# Editing a nanobody against a thioredoxin domain

This site poses a mixed chemical problem: small residues and loop backbone lie beside a methionine, a histidine and positively charged arginines. A binder has to cover the nonpolar patches while satisfying the polar groups around them.

The target is a thioredoxin domain-containing protein from Euteleostomi: MVGVKVIGNDSEFQPELTSAGSRLAVVKFTMAGCRPCVRISPAFNMLSNKYPHVVFLEVDVHVCQATAAANNISATPTFLFFRNKVRIDQYQGADASGLEEKIKQHFKKNYYCFHCLTLILLTKLT

The starting nanobody is: QVQLQESGGGLEQPGGSLRLSCATSGVTGRIGEQGWYRQAPGKQRELVATFLSDGTTYYADFVEGRFTISRDNAKNTVYLQMNGLRPEDTAVYYCHAAIEDEDDWVDTMYWGQGTQVTVSS

A model of the two together, with the target as the first chain:
Amino acid sequence: MVGVKVIGNDSEFQPELTSAGSRLAVVKFTMAGCRPCVRISPAFNMLSNKYPHVVFLEVDVHVCQATAAANNISATPTFLFFRNKVRIDQYQGADASGLEEKIKQHFKKNYYCFHCLTLILLTKLT
Amino acid sequence: QVQLQESGGGLEQPGGSLRLSCATSGVTGRIGEQGWYRQAPGKQRELVATFLSDGTTYYADFVEGRFTISRDNAKNTVYLQMNGLRPEDTAVYYCHAAIEDEDDWVDTMYWGQGTQVTVSS
Repeated sequence: MVGVKVIGNDSEFQPELTSAGSRLAVVKFTMAGCRPCVRISPAFNMLSNKYPHVVFLEVDVHVCQATAAANNISATPTFLFFRNKVRIDQYQGADASGLEEKIKQHFKKNYYCFHCLTLILLTKLT
Repeated sequence: QVQLQESGGGLEQPGGSLRLSCATSGVTGRIGEQGWYRQAPGKQRELVATFLSDGTTYYADFVEGRFTISRDNAKNTVYLQMNGLRPEDTAVYYCHAAIEDEDDWVDTMYWGQGTQVTVSS
């Protein structure tokens, strides 16, 4: 079962982004005592199962203070989107529909490009 | 506008005590937590202690029972009682609050300007 990987300290974050590679990585920044963070947590877990080719990470800003600072986190929940270790987008707030639309946006972009490349290659083989 | 006002820093001898205060004003939403961070020269900012809205407290391991966080709910003010001060406690201490925005889907993090604590060697 694919699920959310909880980052245990600041030294674990960059290796997990490296491991995600060219896959989309969605990073939830959260904080103890954050009711909006608790509210969206079930949906975040469900999305991790719905999009098994997307890497879902969770970072607590108290546990990973340097990581939160380096990424300029000023509110929770904040979702950062990475590909090839580059931050490509963000989404802020406990709104599961808005979060999923962001995931689809970055998934659809790659899907369309992948389909175009595949069709071109198949055409050249014939 | 949310504002955090810090006070109580200063110079102290090893083994001495200081009490830091942070008053939070302009709050329109639920305060999820209030607490203290510190940053020594050349080091990363680190959590010292936090007080959650449900009364739960957390202390960093380096505190070793020497500091106590408390809150006056009527004033939205948190205190850090610092006892048994050591030279390695020398740092700028920042007040922190996380506050749920009105009708919003986030807790926003606010920081004070910092108060210097210096413990002589």

Numbering is sequential along each chain, with no antibody scheme applied. All structures and binding effects here come from computation rather than experiment. Each variant is compared with the reference, the best design so far.

## E33P

E33P leaves predicted binding unchanged. Binder E33 in CDR1 lies against target M31 and H62, hydrogen bonding to the histidine. Proline trades H62 for target G33, suggesting that this hydrogen bond is dispensable. The reference stays.

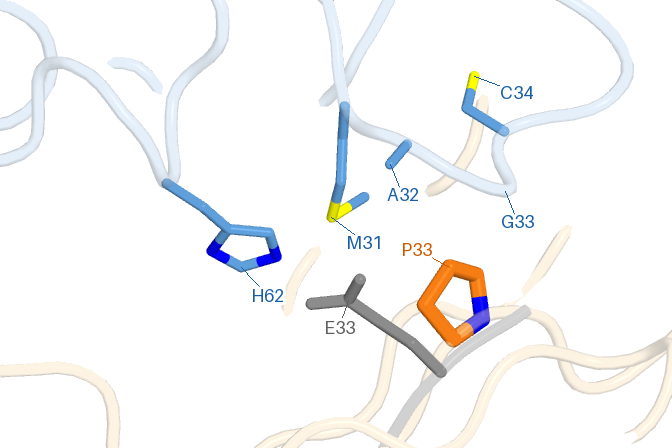
E33P near target M31, G33 and H62, with the old side chain gray, the new one orange and target residues blue. The close-ups each come from a single predicted structure, whose polar contacts are dashed; the text counts only contacts that most of the models share.

## R30D, E33W and V106Y

Predicted binding is much weaker with R30D, E33W and V106Y. The original residues touch target R35, M31/H62 and A75/T76/Q92, respectively. Adding two aromatics might crowd the interface, but no reliable pose emerges to test that idea.

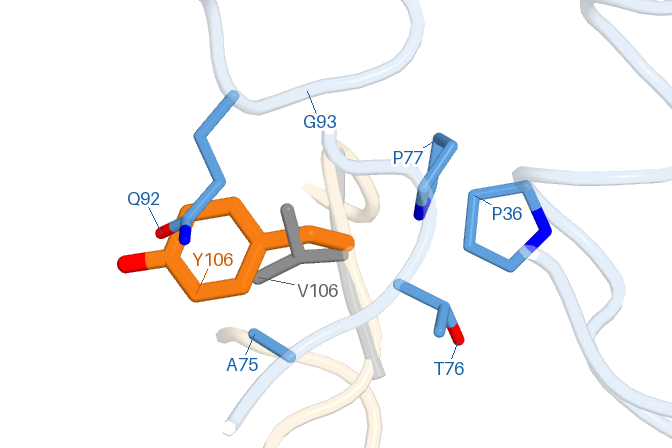
V106Y beside target A75, T76 and Q92.

## W105Q

W105Q is predicted to be highly beneficial. The CDR3 tryptophan rests on target G93 and A94, with a main-chain hydrogen bond to A94. Glutamine keeps that bond and adds hydrogen bonds to the backbone of target A94 and D95. This loop apparently suits a flexible amide better than a bulky ring. The variant becomes the reference.

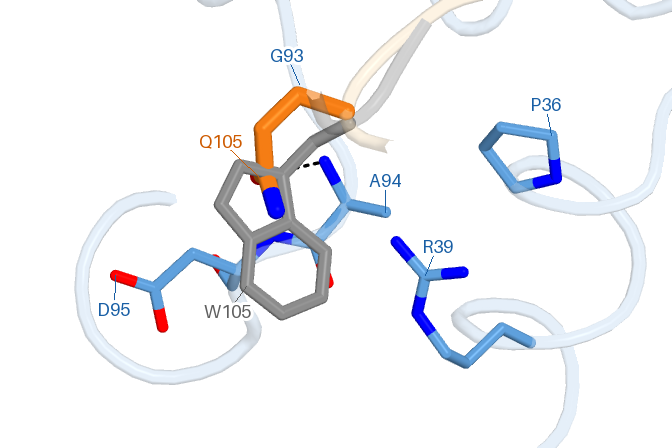
W105Q next to target G93, A94 and D95.

## E100K, V106E and M109Q

Together, E100K, V106E and M109Q sharply reduce predicted binding. Lysine puts a positive charge where binder E100 pairs with target R35, while the other edits add polarity near target A75 and S74. Repulsion is plausible, but the pose is too uncertain to assign a cause.

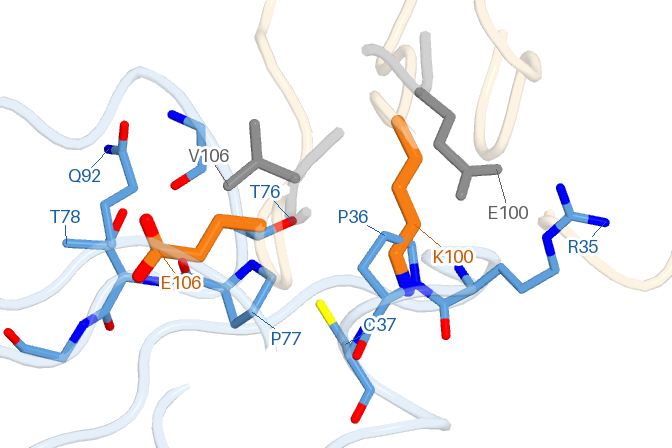
V106E and E100K laid onto the earlier design's pose, near target R35, P36, A75 and T76.

## E100Y

On its own, E100Y is predicted to be very damaging. Tyrosine preserves this CDR3 position's contact with target P36 but cannot form the salt bridge to R35. Binder Q105 also loses its main-chain bond to target A94, so the charge pair may help position the loop.

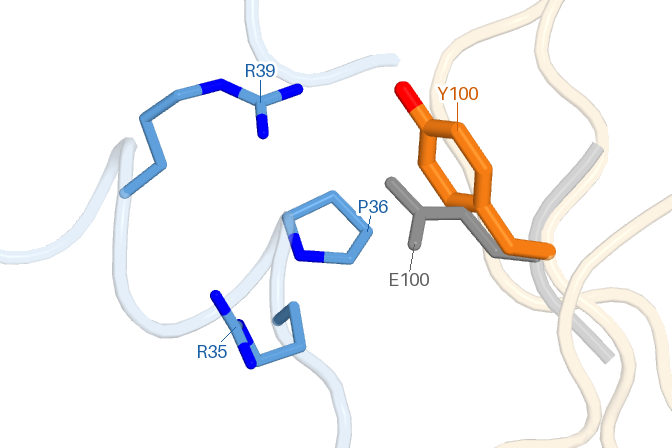
E100Y beside target R35, P36 and R39.

## R30K, L52F and A98N

With R30K, L52F and A98N, predicted binding is weaker. Lysine stays against target R35 but drops arginine's hydrogen bond to the target G33 backbone, while binder N98 gains one. In CDR2, phenylalanine extends leucine's contact from target A32 to G33. These contacts do not readily explain the decline.

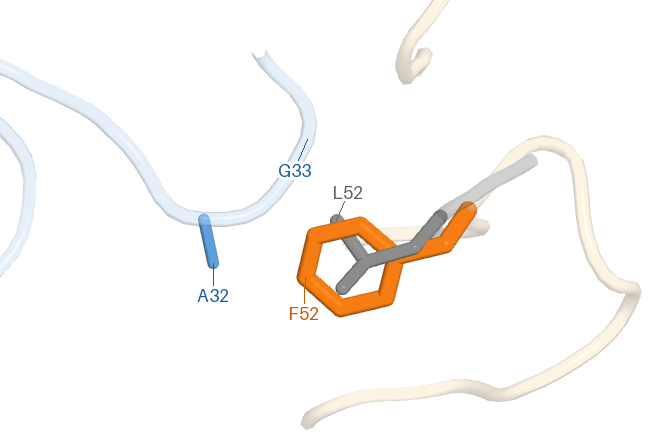
L52F next to target A32 and G33.

## G32A, E33P and D104I

The combination G32A, E33P and D104I is predicted to be deleterious. Alanine, like glycine, only grazes target G33, and proline gives up target M31 and H62. Binder position 104 loses its backbone hydrogen bond to target R39, although binder E100 gains a salt bridge there. Since E33P alone is neutral, the other edits or their combination with it probably matter.

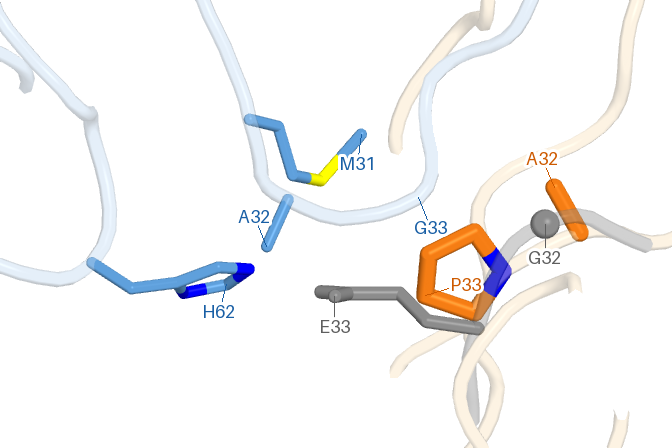
E33P and G32A near target M31, A32, G33 and H62.

## G32L, E33G and A98I

Predicted binding falls steeply with G32L, E33G and A98I. Isoleucine keeps alanine's contact with target M31, but neither edited CDR1 residue holds a steady contact, and binder R30 and L52 leave target R35 and A32. New CDR3 contacts apparently cannot offset this loosening.

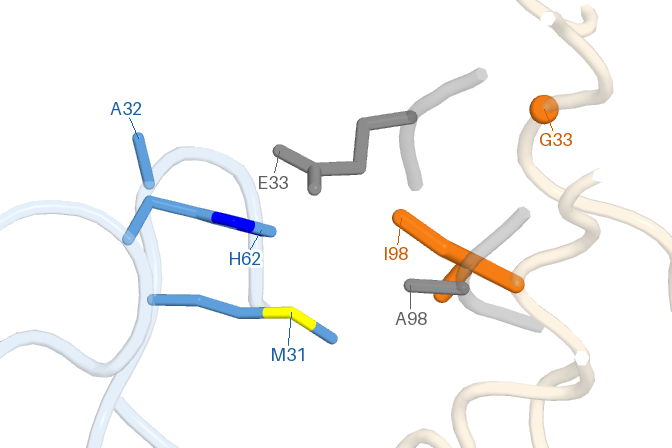
E33G and A98I near target M31, A32 and H62.

## E100I

E100I makes predicted binding much weaker. Isoleucine touches target R35 and P36, but the salt bridge disappears, as does binder E33's packing on target M31 and H62. Binder D104 now pairs with target R39, to no apparent rescue. As with tyrosine, nonpolar contact seems a poor substitute for the carboxylate.

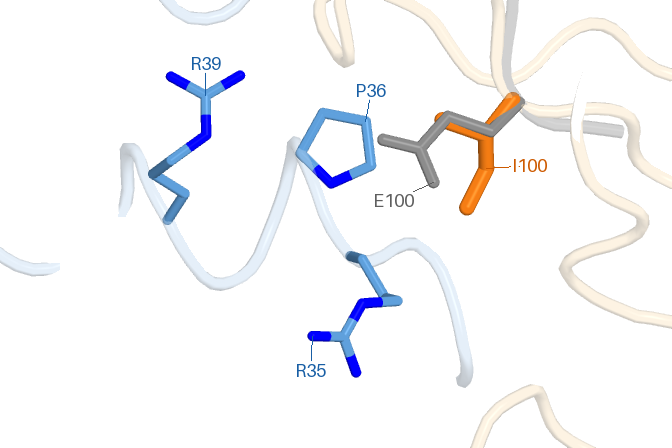
E100I against target R35 and P36.

## G32N, E100F and Q105H

G32N, E100F and Q105H are jointly predicted to be strongly deleterious. Asparagine gains hydrogen bonds to the backbone of target A32 and G33. However, phenylalanine removes the bridge to target R35, and histidine lacks glutamine's bonds to target A94 and D95. Both losses fit the single-edit results, though their shares cannot be separated.

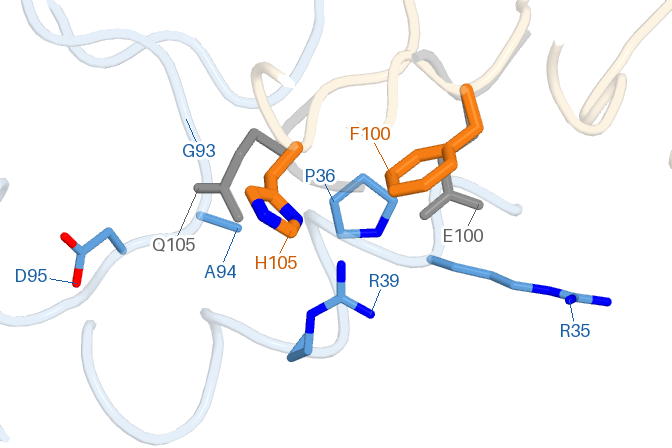
Q105H and E100F near target R35, P36, A94 and D95.

## G32I, Q105L and M109L

Predicted binding is greatly reduced by G32I, Q105L and M109L. Binder I32 settles against target G33, and L109 adds target I73 to its S74 contact. L105 retains the main-chain bond to target A94 but has no amide to offer that loop, a likely contributor to the decline.

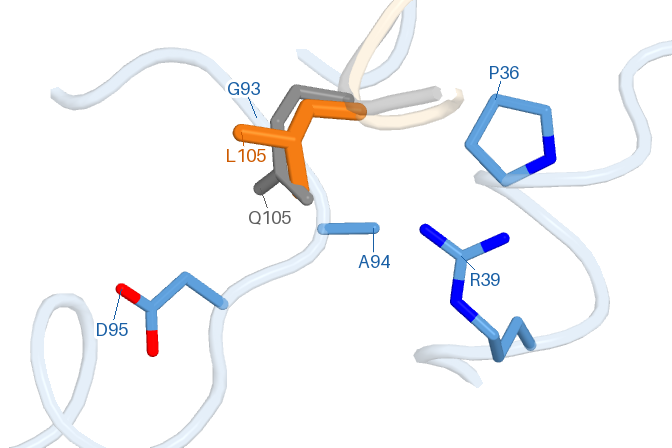
Q105L beside target G93, A94 and D95.

## E33V, T108V and M109I

With E33V, T108V and M109I, predicted binding is improved. Valine 33 keeps glutamate's packing on target M31 and H62 without the hydrogen bond, while binder position 108 remains peripheral. Isoleucine preserves the main-chain bond to target S74 and also reaches M31 and A75. Better nonpolar coverage may explain the gain, though no edit is isolated. All three enter the reference.

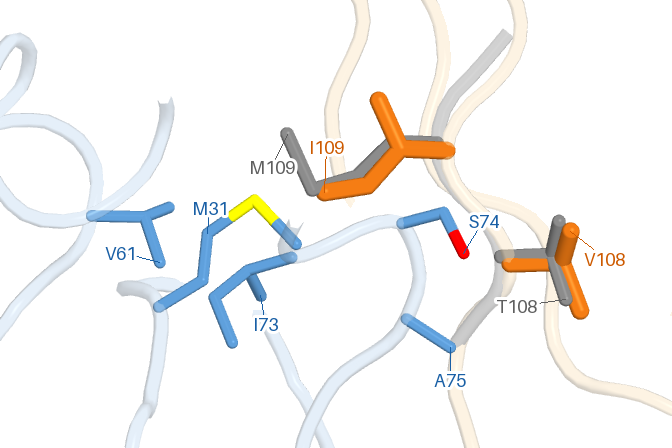
M109I and T108V near target M31, S74 and A75.

## R30F, V106Q and I109F

R30F, V106Q and I109F are predicted to be advantageous as a set. Phenylalanine 30 lies on target R35 without arginine's like-charge repulsion. Glutamine keeps valine's contacts, adds target G93 and hydrogen bonds to the target P77 backbone. Phenylalanine 109 extends its coverage to target I73 and T76. Any of these could contribute, and all are carried forward.

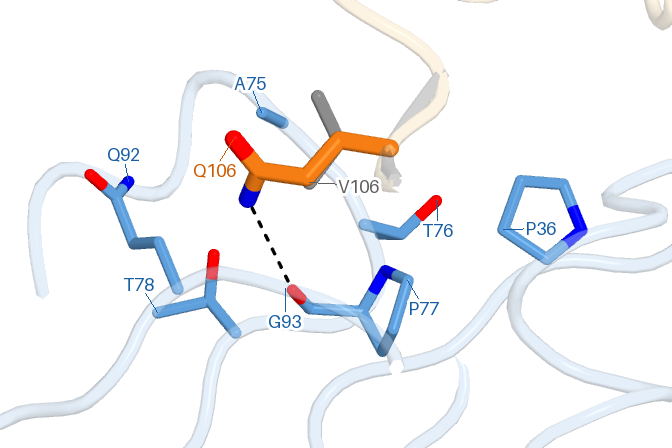
V106Q among target A75, T76, P77, Q92 and G93.

## G32D

G32D is predicted to be neutral. Where glycine only skims target G33, aspartate forms a salt bridge and a backbone hydrogen bond with target R35. Meanwhile, binder Q106 loses target T76, P77 and Q92, possibly cancelling the gain. The reference keeps glycine.

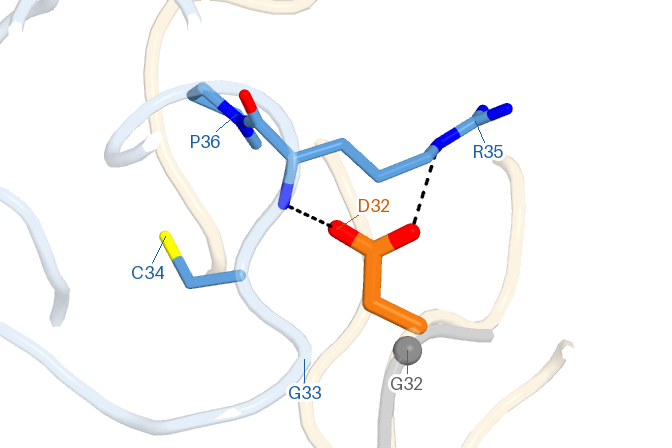
G32D beside target G33 and R35.

## F109W

Predicted binding is unchanged by F109W. Tryptophan retains phenylalanine's contacts and reaches target V61, while binder A98 loses target M31. The patch seems to accommodate the larger ring without rewarding it, and phenylalanine stays.

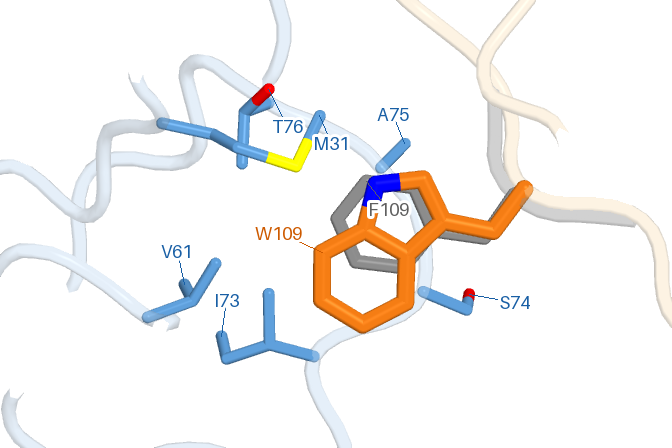
F109W against target M31, V61, I73 and S74.

## E100D, D107G and F109D

E100D, D107G and F109D leave predicted binding far weaker. They shorten the acid facing target R35, remove the side chain touching target C34, and put a charge on the patch around target M31. Each could hurt, but without a dependable pose these remain hypotheses.

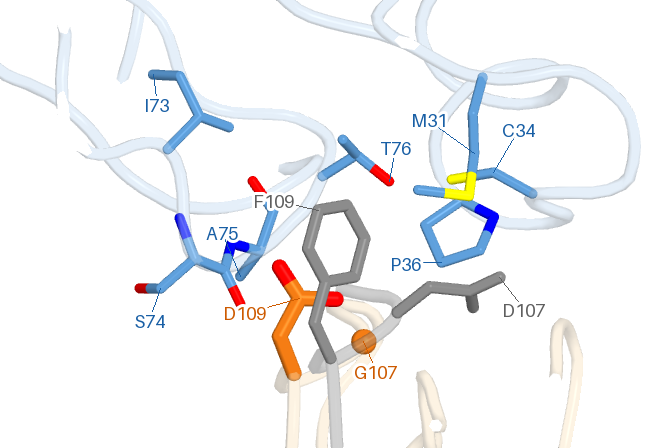
F109D and D107G near target M31, C34, S74 and T76.

## What this target wants

The best design combines W105Q, E33V, T108V, R30F, V106Q and M109F, and its predicted binding is much stronger than the starting nanobody's.

Its sequence is: QVQLQESGGGLEQPGGSLRLSCATSGVTGFIGVQGWYRQAPGKQRELVATFLSDGTTYYADFVEGRFTISRDNAKNTVYLQMNGLRPEDTAVYYCHAAIEDEDDQQDVFYWGQGTQVTVSS

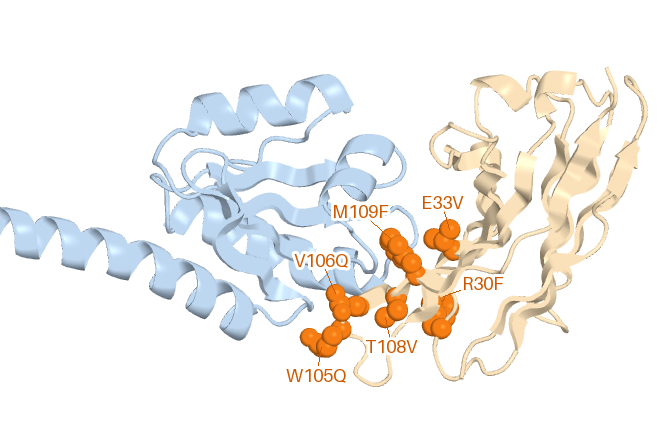
The final complex, with the target pale blue, the binder pale orange and side chains that differ from the start shown as orange spheres.

The predictions favor an interface carried mainly by CDR3. The clearest preferences are glutamate at binder position 100, facing target R35, and glutamine at 105, bonding to the backbone of target A94 and D95. Binder D107 and F109 make main-chain bonds to target T76 and S74, while framework Y37 and L47 contact target H62.

They also favor a large hydrophobic side chain at binder position 109, with phenylalanine and tryptophan comparable. Binder F30 against target R35, V33 against M31 and Q106 near P77 fit well, though their support comes from combined edits.

Avoid replacing E100 with a hydrophobic residue or giving up the amide at 105. Variants with a polar residue at 109 also fare badly, although always alongside other edits. Finally, judge a new contact by the whole interface, since even an added salt bridge can leave predicted binding unchanged when contacts elsewhere are lost.